# Minibinder design against phosphinothricin acetyltransferase

The target was a bacterial phosphinothricin acetyltransferase.

Target sequence: MTIRTATPADAEAITAIYAPIVEHTSISFELEVPTVEQMRERIAKTLQELPWLVSEDVQGRVNGYVYASKHRERAAYLWSVDTTAYIREDARGQGIGKRLYSELKHALVGLGYCQAFAGIALPNQASAALHESAGFEALGVYRKVGFKHGQWHDVGWWQCSLQSPAHPAAPQKFDALAWRAEALQA

Starting binder: MKLTPDQEFALWLLEYAVRELGNAIRAAAASDDDDADEDRERIEKLAEKVIDNARRVVEVFARPR

A model of the two together, with the target as the first chain:
Amino acid sequence: MTIRTATPADAEAITAIYAPIVEHTSISFELEVPTVEQMRERIAKTLQELPWLVSEDVQGRVNGYVYASKHRERAAYLWSVDTTAYIREDARGQGIGKRLYSELKHALVGLGYCQAFAGIALPNQASAALHESAGFEALGVYRKVGFKHGQWHDVGWWQCSLQSPAHPAAPQKFDALAWRAEALQA
Amino acid sequence: MKLTPDQEFALWLLEYAVRELGNAIRAAAASDDDDADEDRERIEKLAEKVIDNARRVVEVFARPR
């Protein structure tokens, strides 16, 4: 398993992981599957400032991804991100999500981010367990916050405190060209 | 001549940033005066992203192969 920064070539594989989640579940609150070109643009947008990482199997095929986005637009939230992870269905239960989150959190700490948040459409015990194994703690539930496939859905929120400086410097931009995974550091 | 993977990647990020800036400028031209400060701040942020990406392209073309 190799973890690296997403590239434009990954948009097709990433869309293939995401499309069945959009179409067949309420795990994502997106109502329409993005095109591959729209996904490529989302990756480019994220990589202007924030990490988007993928995992590859031993054949070099993308089997999971994780990325960060702004938590909120107002300036006081500058140090807070939301995080999102998806694992290809046939690759779940193999620790890929935990490894992706380990690398994402390490990258976010290095950039100066302080808090990470994950919203999980409920029920989803697998996602809750993944986030808790990755160091997130449950905060609470937004009740009936989204409507999809004819039903109202609750969203549970989880938080991971990355670091807590008394006077944080502004976060640095993610260097998509220079970043390397640190999973094998001794 | 072929671009290296790093050159292709840097170019891709630059092209996206330029398109986003252009879209924001056109949107600001279509909005009323009540949004002028927000539009200016957004344009300034996006222009800084273009400048940063352009500097990265110069750096990547300066690397030994």

Every structure and binding outcome described here came from prediction, and none was measured.

## Variant 1

With glutamate in place of the binder's Tyr16, predicted binding was weaker than for the starting design. The tyrosine, on helix 1, had rested against target residues Glu41, Ala44, Lys45 and Gln48. The variant could not be placed reliably, but losing the ring and bringing an acid toward Glu41 were plausible costs.

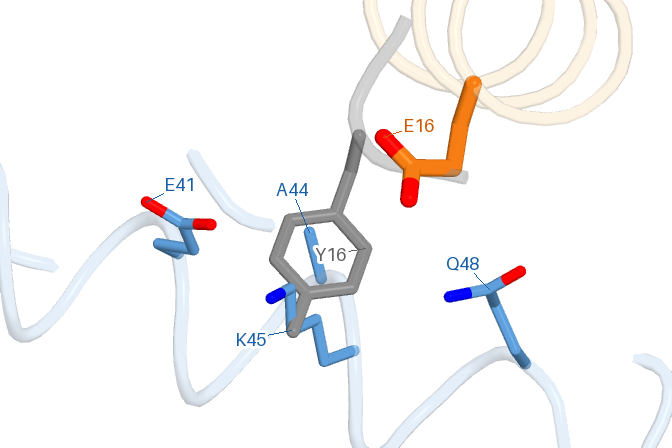
Glutamate (orange) in place of Tyr16 (gray), with target residues Glu41, Ala44, Lys45 and Gln48 in blue. Dashes in these pictures mark polar contacts in a single prediction; the text follows the consensus of the predictions, so the two can differ.

## Variant 2

Methionine in place of Phe9 made the modelled interaction much stronger, and this became the best design so far. On helix 1, phenylalanine had touched the target's Thr5, Pro8, Leu47, Ala176 and Leu177, whereas methionine lay against Thr7 and Leu177. The contacts alone did not explain the gain; a flexible, unbranched chain may have fitted this largely nonpolar patch more comfortably than a rigid ring.

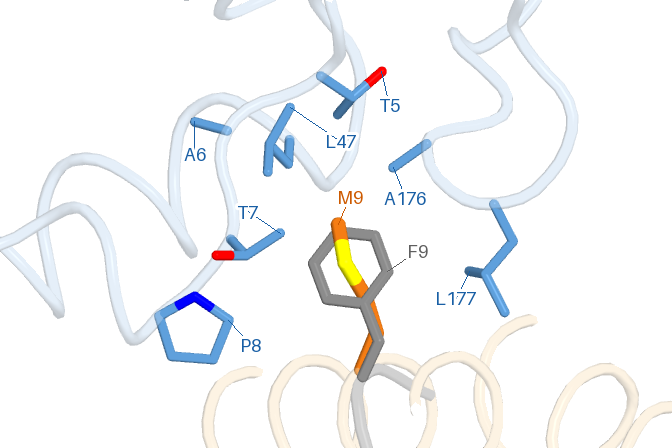
Methionine in place of Phe9, with target residues including Thr7, Pro8, Leu47, Ala176 and Leu177.

## Variant 3

Aspartates in place of the binder's Glu41 and Lys49, both on helix 2, left predicted binding about the same and were not kept. Position 41 had no lasting target contact either way. Asp49 gave up lysine's salt bridge to the target's Glu49 and sat near that like charge, but paired with target Lys173. The binder's Lys45 took over the bridge to Glu49, so gains and losses may have cancelled.

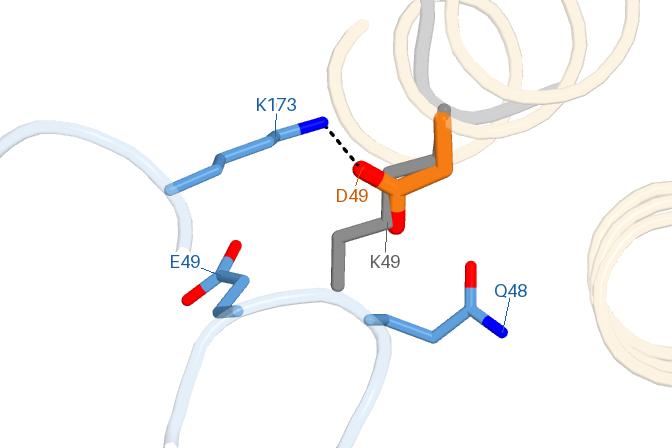
Aspartate in place of Lys49, with the target's Gln48, Glu49 and Lys173.

## Variant 4

A variant with leucine in place of Met9, arginine in place of Leu13 and glutamate in place of Arg56 scored far below the best design so far. Its position on the target was uncertain. Beyond altering the methionine site, it put a charge where Leu13 had met target Ala44, and an acid where Arg56 had paired with target Asp175. Any of these could have contributed.

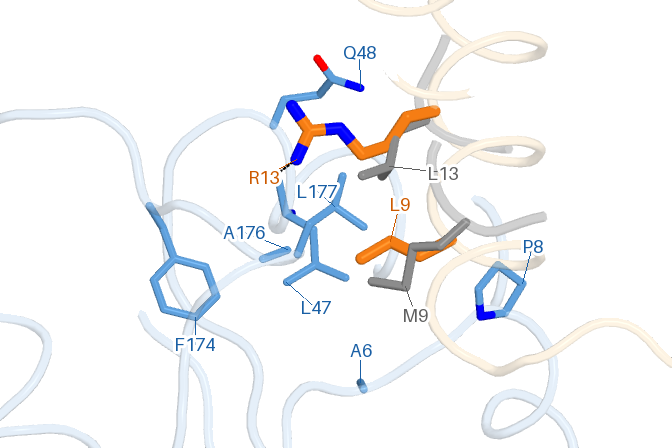
Leucine in place of Met9 and arginine in place of Leu13, with target residues including Leu47, Gln48 and Leu177.

## Variant 5

Together, serine in place of Ala17, phenylalanine in place of Glu20 and serine in place of Asp52 were predicted to be harmless, but brought no gain and were dropped. Ser17, like alanine, only grazed target Gln48. Phe20 spread over the target's Glu41, Lys45 and Gln48, while the binder's Tyr16 lost the latter two and Leu13 lost target Ala44. Ser52 gave up a salt bridge to target Lys173. The new ring seemed to replace existing contacts more than add to them.

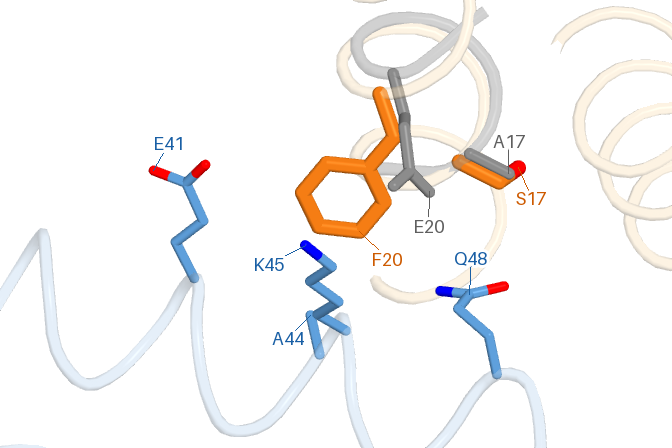
Phenylalanine in place of Glu20 and serine in place of Ala17, with the target's Glu41, Ala44, Lys45 and Gln48.

## Variant 6

Glutamate in place of Tyr16, now alongside Met9, weakened the modelled interaction. Glu16 still touched the target's Glu41 and Ala44, but lacked tyrosine's contacts with Lys45 and Gln48 and put its negative charge near Glu41. New packing by the binder's Arg19 on target Glu41, and by Glu20 on target Lys45, apparently did not compensate.

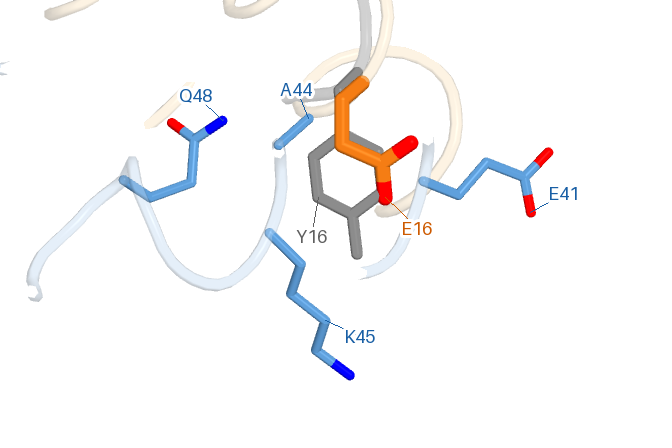
Glutamate in place of Tyr16, with the target's Glu41, Ala44, Lys45 and Gln48.

## Variant 7

With tyrosine in place of Met9, predicted binding was much weaker. Methionine had lain against the target's Thr7 and Leu177, and no dependable arrangement emerged for its replacement. Taken with the earlier phenylalanine, this suggested that the site accommodated aromatic rings poorly.

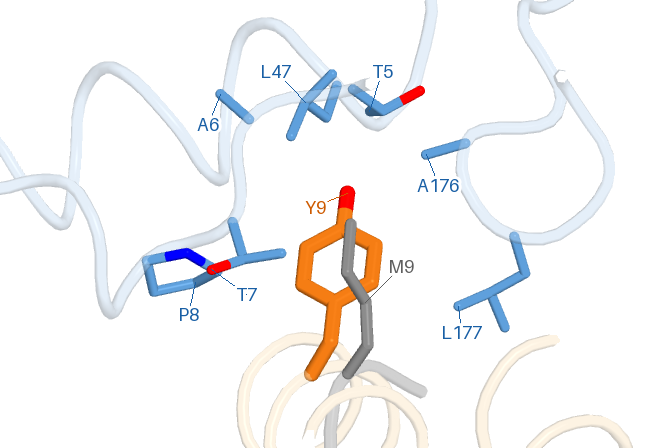
Tyrosine in place of Met9, with target residues including Thr7, Pro8, Ala176 and Leu177.

## Variant 8

Glutamate in place of Tyr16 with glutamine in place of Lys49 scored above the best design so far, and both mutations were carried forward. Glu16 lay against the target's Glu41, Ala44 and Lys45. Gln49 exchanged the salt bridge to target Glu49 for contact with target Gln48 and Lys173, including a hydrogen bond to the lysine.

Only Gln49 distinguished this design from variant 6, so it made the difference in this setting. It may have covered target Gln48 once the tyrosine was gone, though it was never tried with Tyr16.

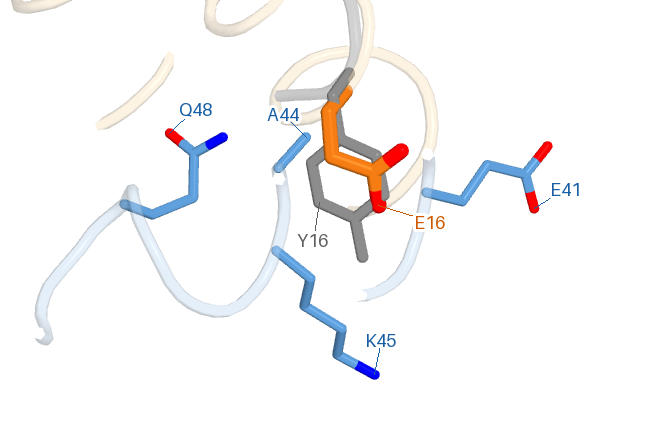
Glutamate in place of Tyr16, shown with target residues Glu41, Ala44, Lys45 and Gln48.

## Variant 9

Proline in place of Asp6, tyrosine in place of Ala17 and alanine in place of Glu20 were jointly predicted to be very harmful. The complex could not be modelled with confidence. Asp6 had touched target Leu177, Ala17 had brushed target Gln48, and Glu20 had formed a salt bridge with target Lys45. Proline might have disturbed helix 1, tyrosine might have crowded the interface, or the lost charge pair might have mattered.

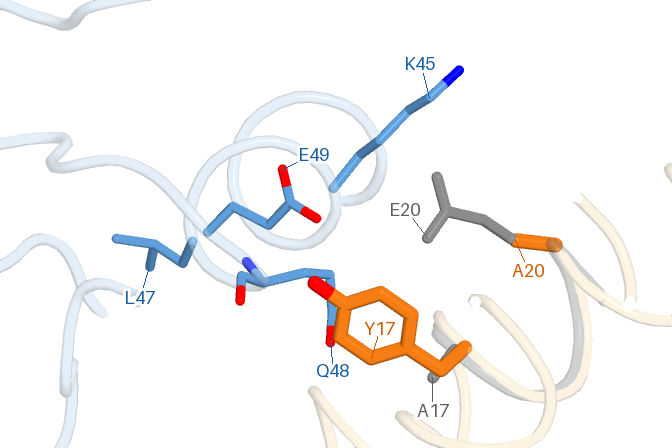
Tyrosine in place of Ala17 and alanine in place of Glu20, laid onto the earlier design's pose, with the target's Lys45, Leu47, Gln48 and Glu49.

## Variant 10

With tyrosine in place of Glu16, lysine in place of Arg19 and aspartate in place of Gln49, the modelled interaction got weaker. Tyr16 regained target Gln48, while Asp49 lost it and formed a salt bridge with target Lys173. Lys19 kept arginine's bridge to target Glu41 without its packing. The binder's Met9 and Glu20 also lost contacts, suggesting a looser fit that could not be traced to one mutation.

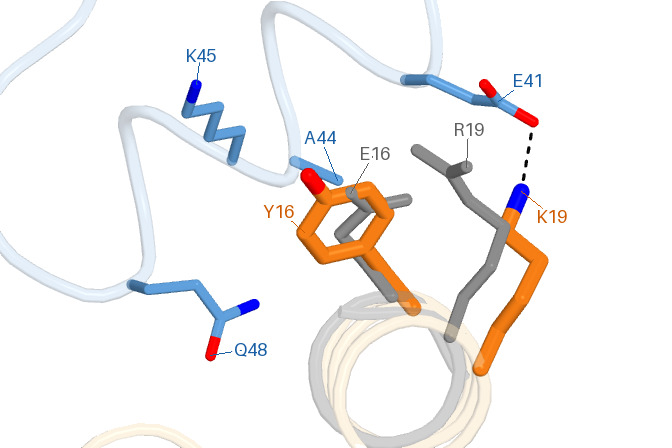
Tyrosine in place of Glu16 and lysine in place of Arg19, with the target's Glu41, Ala44, Lys45 and Gln48.

## Variant 11

Leucine in place of Met9, on its own, scored far below the best design so far. In that design methionine spanned the target's Thr7, Ala176 and Leu177; leucine kept the last two but missed Thr7. The binder's Ala10 gained target Leu177, and Glu16 lost target Lys45. Both side chains are hydrophobic, so the difference probably lay in methionine's longer reach and lack of branching.

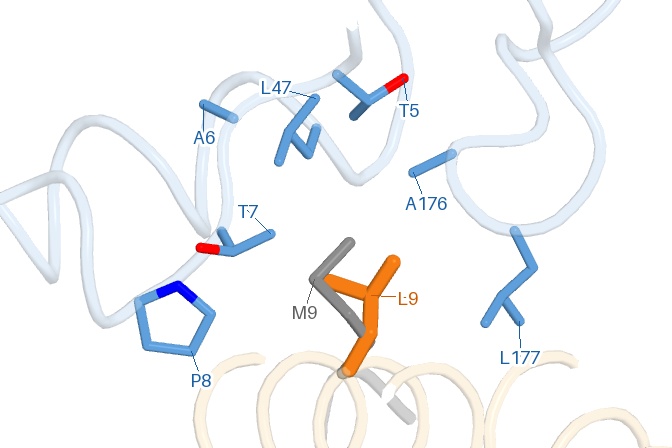
Leucine in place of Met9, with target residues including Thr7, Ala176 and Leu177.

## Variant 12

Combining glutamine in place of Ala17, lysine in place of Arg19 and leucine in place of Val60 made predicted binding weaker. Gln17 gained a hydrogen bond to target Gln48, while the binder's Gln49 left that residue and bonded to target Glu49. Lys19 again kept only the salt bridge to target Glu41, and Leu60, like valine, scarcely reached target Leu177. The binder's Glu16 and Glu20 stopped packing against target Lys45, so lost packing may have outweighed the new bonds.

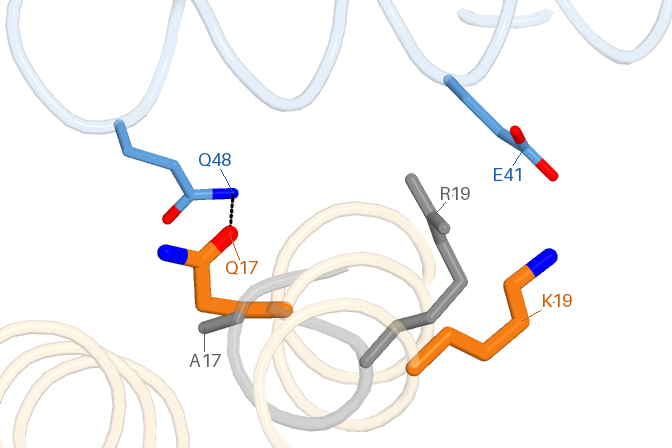
Lysine in place of Arg19 and glutamine in place of Ala17, with the target's Glu41 and Gln48.

## Variant 13

Leucine in place of Met9 plus aspartate in place of Gln49 greatly weakened the modelled interaction. Leu9 again missed target Thr7. Asp49 paired with target Lys173, but lost target Gln48 and sat near the like charge of Glu49. Leucine alone had already caused a large drop, leaving aspartate's share unclear.

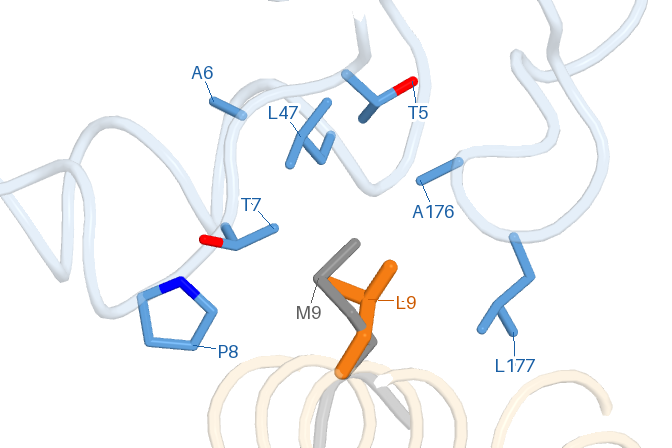
Leucine in place of Met9, with target residues including Thr7, Pro8, Leu47 and Leu177.

## Variant 14

With lysine in place of Gln49 and glutamate in place of Asp52, predicted binding was far weaker. Lys49 recovered the salt bridge to target Glu49 but lost glutamine's contacts with target Gln48 and Lys173. Glu52 preserved aspartate's bridge to Lys173. The result agreed with variants 6 and 8 in favoring glutamine, although the longer acid may also have contributed.

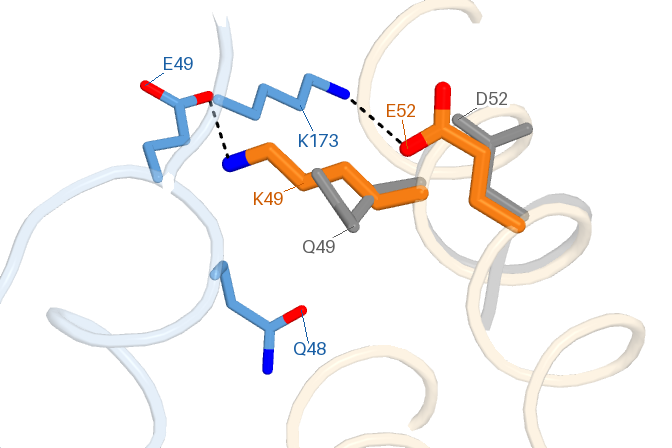
Lysine in place of Gln49 and glutamate in place of Asp52, with the target's Gln48, Glu49 and Lys173.

## Variant 15

Arginine in place of Ala30 scored about level with the best design so far and was not kept. Neither side chain at this helix 1 position made lasting contact with the target, which probably explained the indifference.

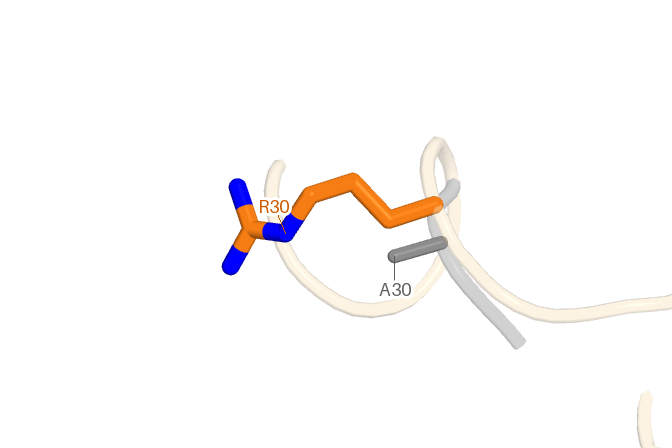
Arginine in place of Ala30, with no target residue close enough to draw.

## Variant 16

Methionine in place of Trp12 was predicted to be very harmful. From helix 1, tryptophan had covered the target's Thr7, Pro8, Arg40, Ile43, Ala44 and Leu47; methionine reached only Pro8. The binder's Met9 also lost target Ala176, and Gln49 its hydrogen bond to target Lys173. The broad indole ring appeared to anchor the helix across two stretches of the target chain.

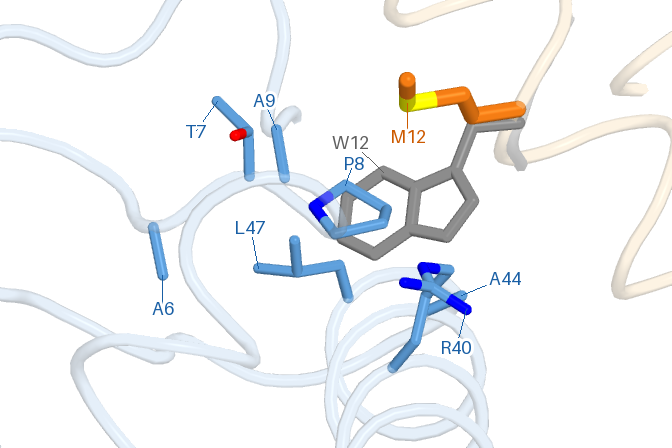
Methionine in place of Trp12, with target residues including Thr7, Pro8, Arg40, Ala44 and Leu47.

## Variant 17

With glutamate in place of Arg42, serine in place of Ala47 and glutamate in place of Val60, predicted binding was stronger, and all three helix 2 mutations were kept. Binder positions 42 and 47 had no lasting target contact before or after. Glu60 settled against target Leu177, which valine had only brushed, while Gln49 lost its hydrogen bond to target Lys173. Glutamate's longer reach or the binder's altered surface charge may have helped, but no mutation was tested alone.

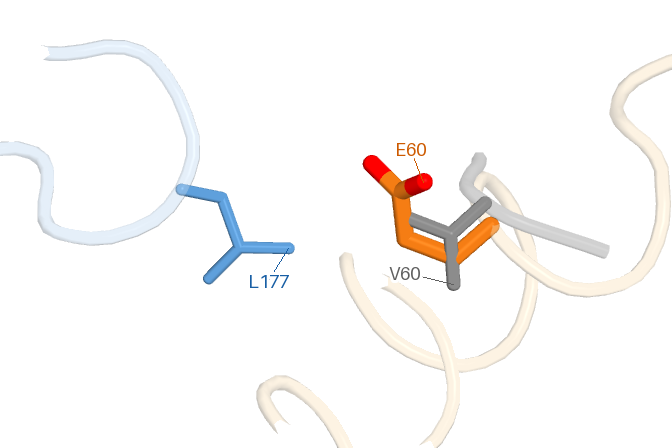
Glutamate in place of Val60, with the target's Leu177.

## The resulting design

Variant 17 was the best overall, with predicted binding far stronger than at the start. It carried the new residues Met9, Glu16, Glu42, Ser47, Gln49 and Glu60.

Final binder: MKLTPDQEMALWLLEEAVRELGNAIRAAAASDDDDADEDREEIEKLSEQVIDNARRVVEEFARPR

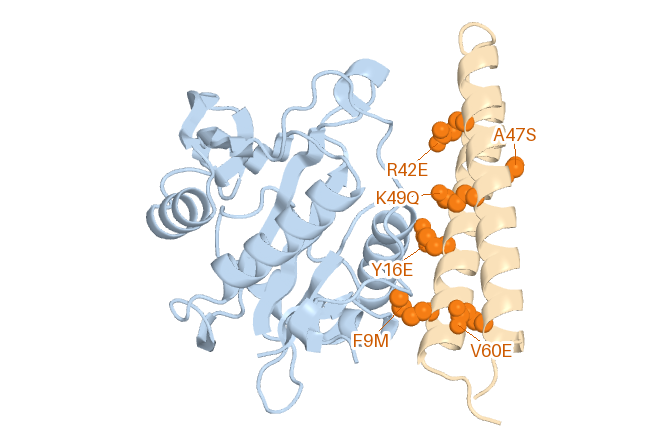
The whole final complex, with the target pale blue, the binder pale orange and side chains that differ from the start as orange spheres.

## What the predictions favored

On binder helix 1, the predictions favored a broad tryptophan at position 12, between the target's Thr7 and Pro8 and its helical stretch from Arg40 to Leu47. Beside it, they preferred a slender methionine at position 9, reaching target Thr7, Ala176 and Leu177. The binder's Leu13, Arg19 and Glu20 met target Ala44, Glu41 and Lys45 respectively, though they were changed only in combinations.

On helix 2, they favored neutral, polar Gln49 against target Gln48; Glu16 was part of a gain only in its company. The final model also had a hydrogen bond from binder Asn53 to target Gln48, salt bridges from binder Lys45 and Arg56 to target Glu49 and Asp175 respectively, and binder Arg56 and Glu60 against target Leu177.

The predictions argued against phenylalanine, tyrosine or leucine at binder position 9, methionine at 12, and Glu16 together with Lys49. More tentatively, they disfavored giving up close packing for an extra hydrogen bond or salt bridge.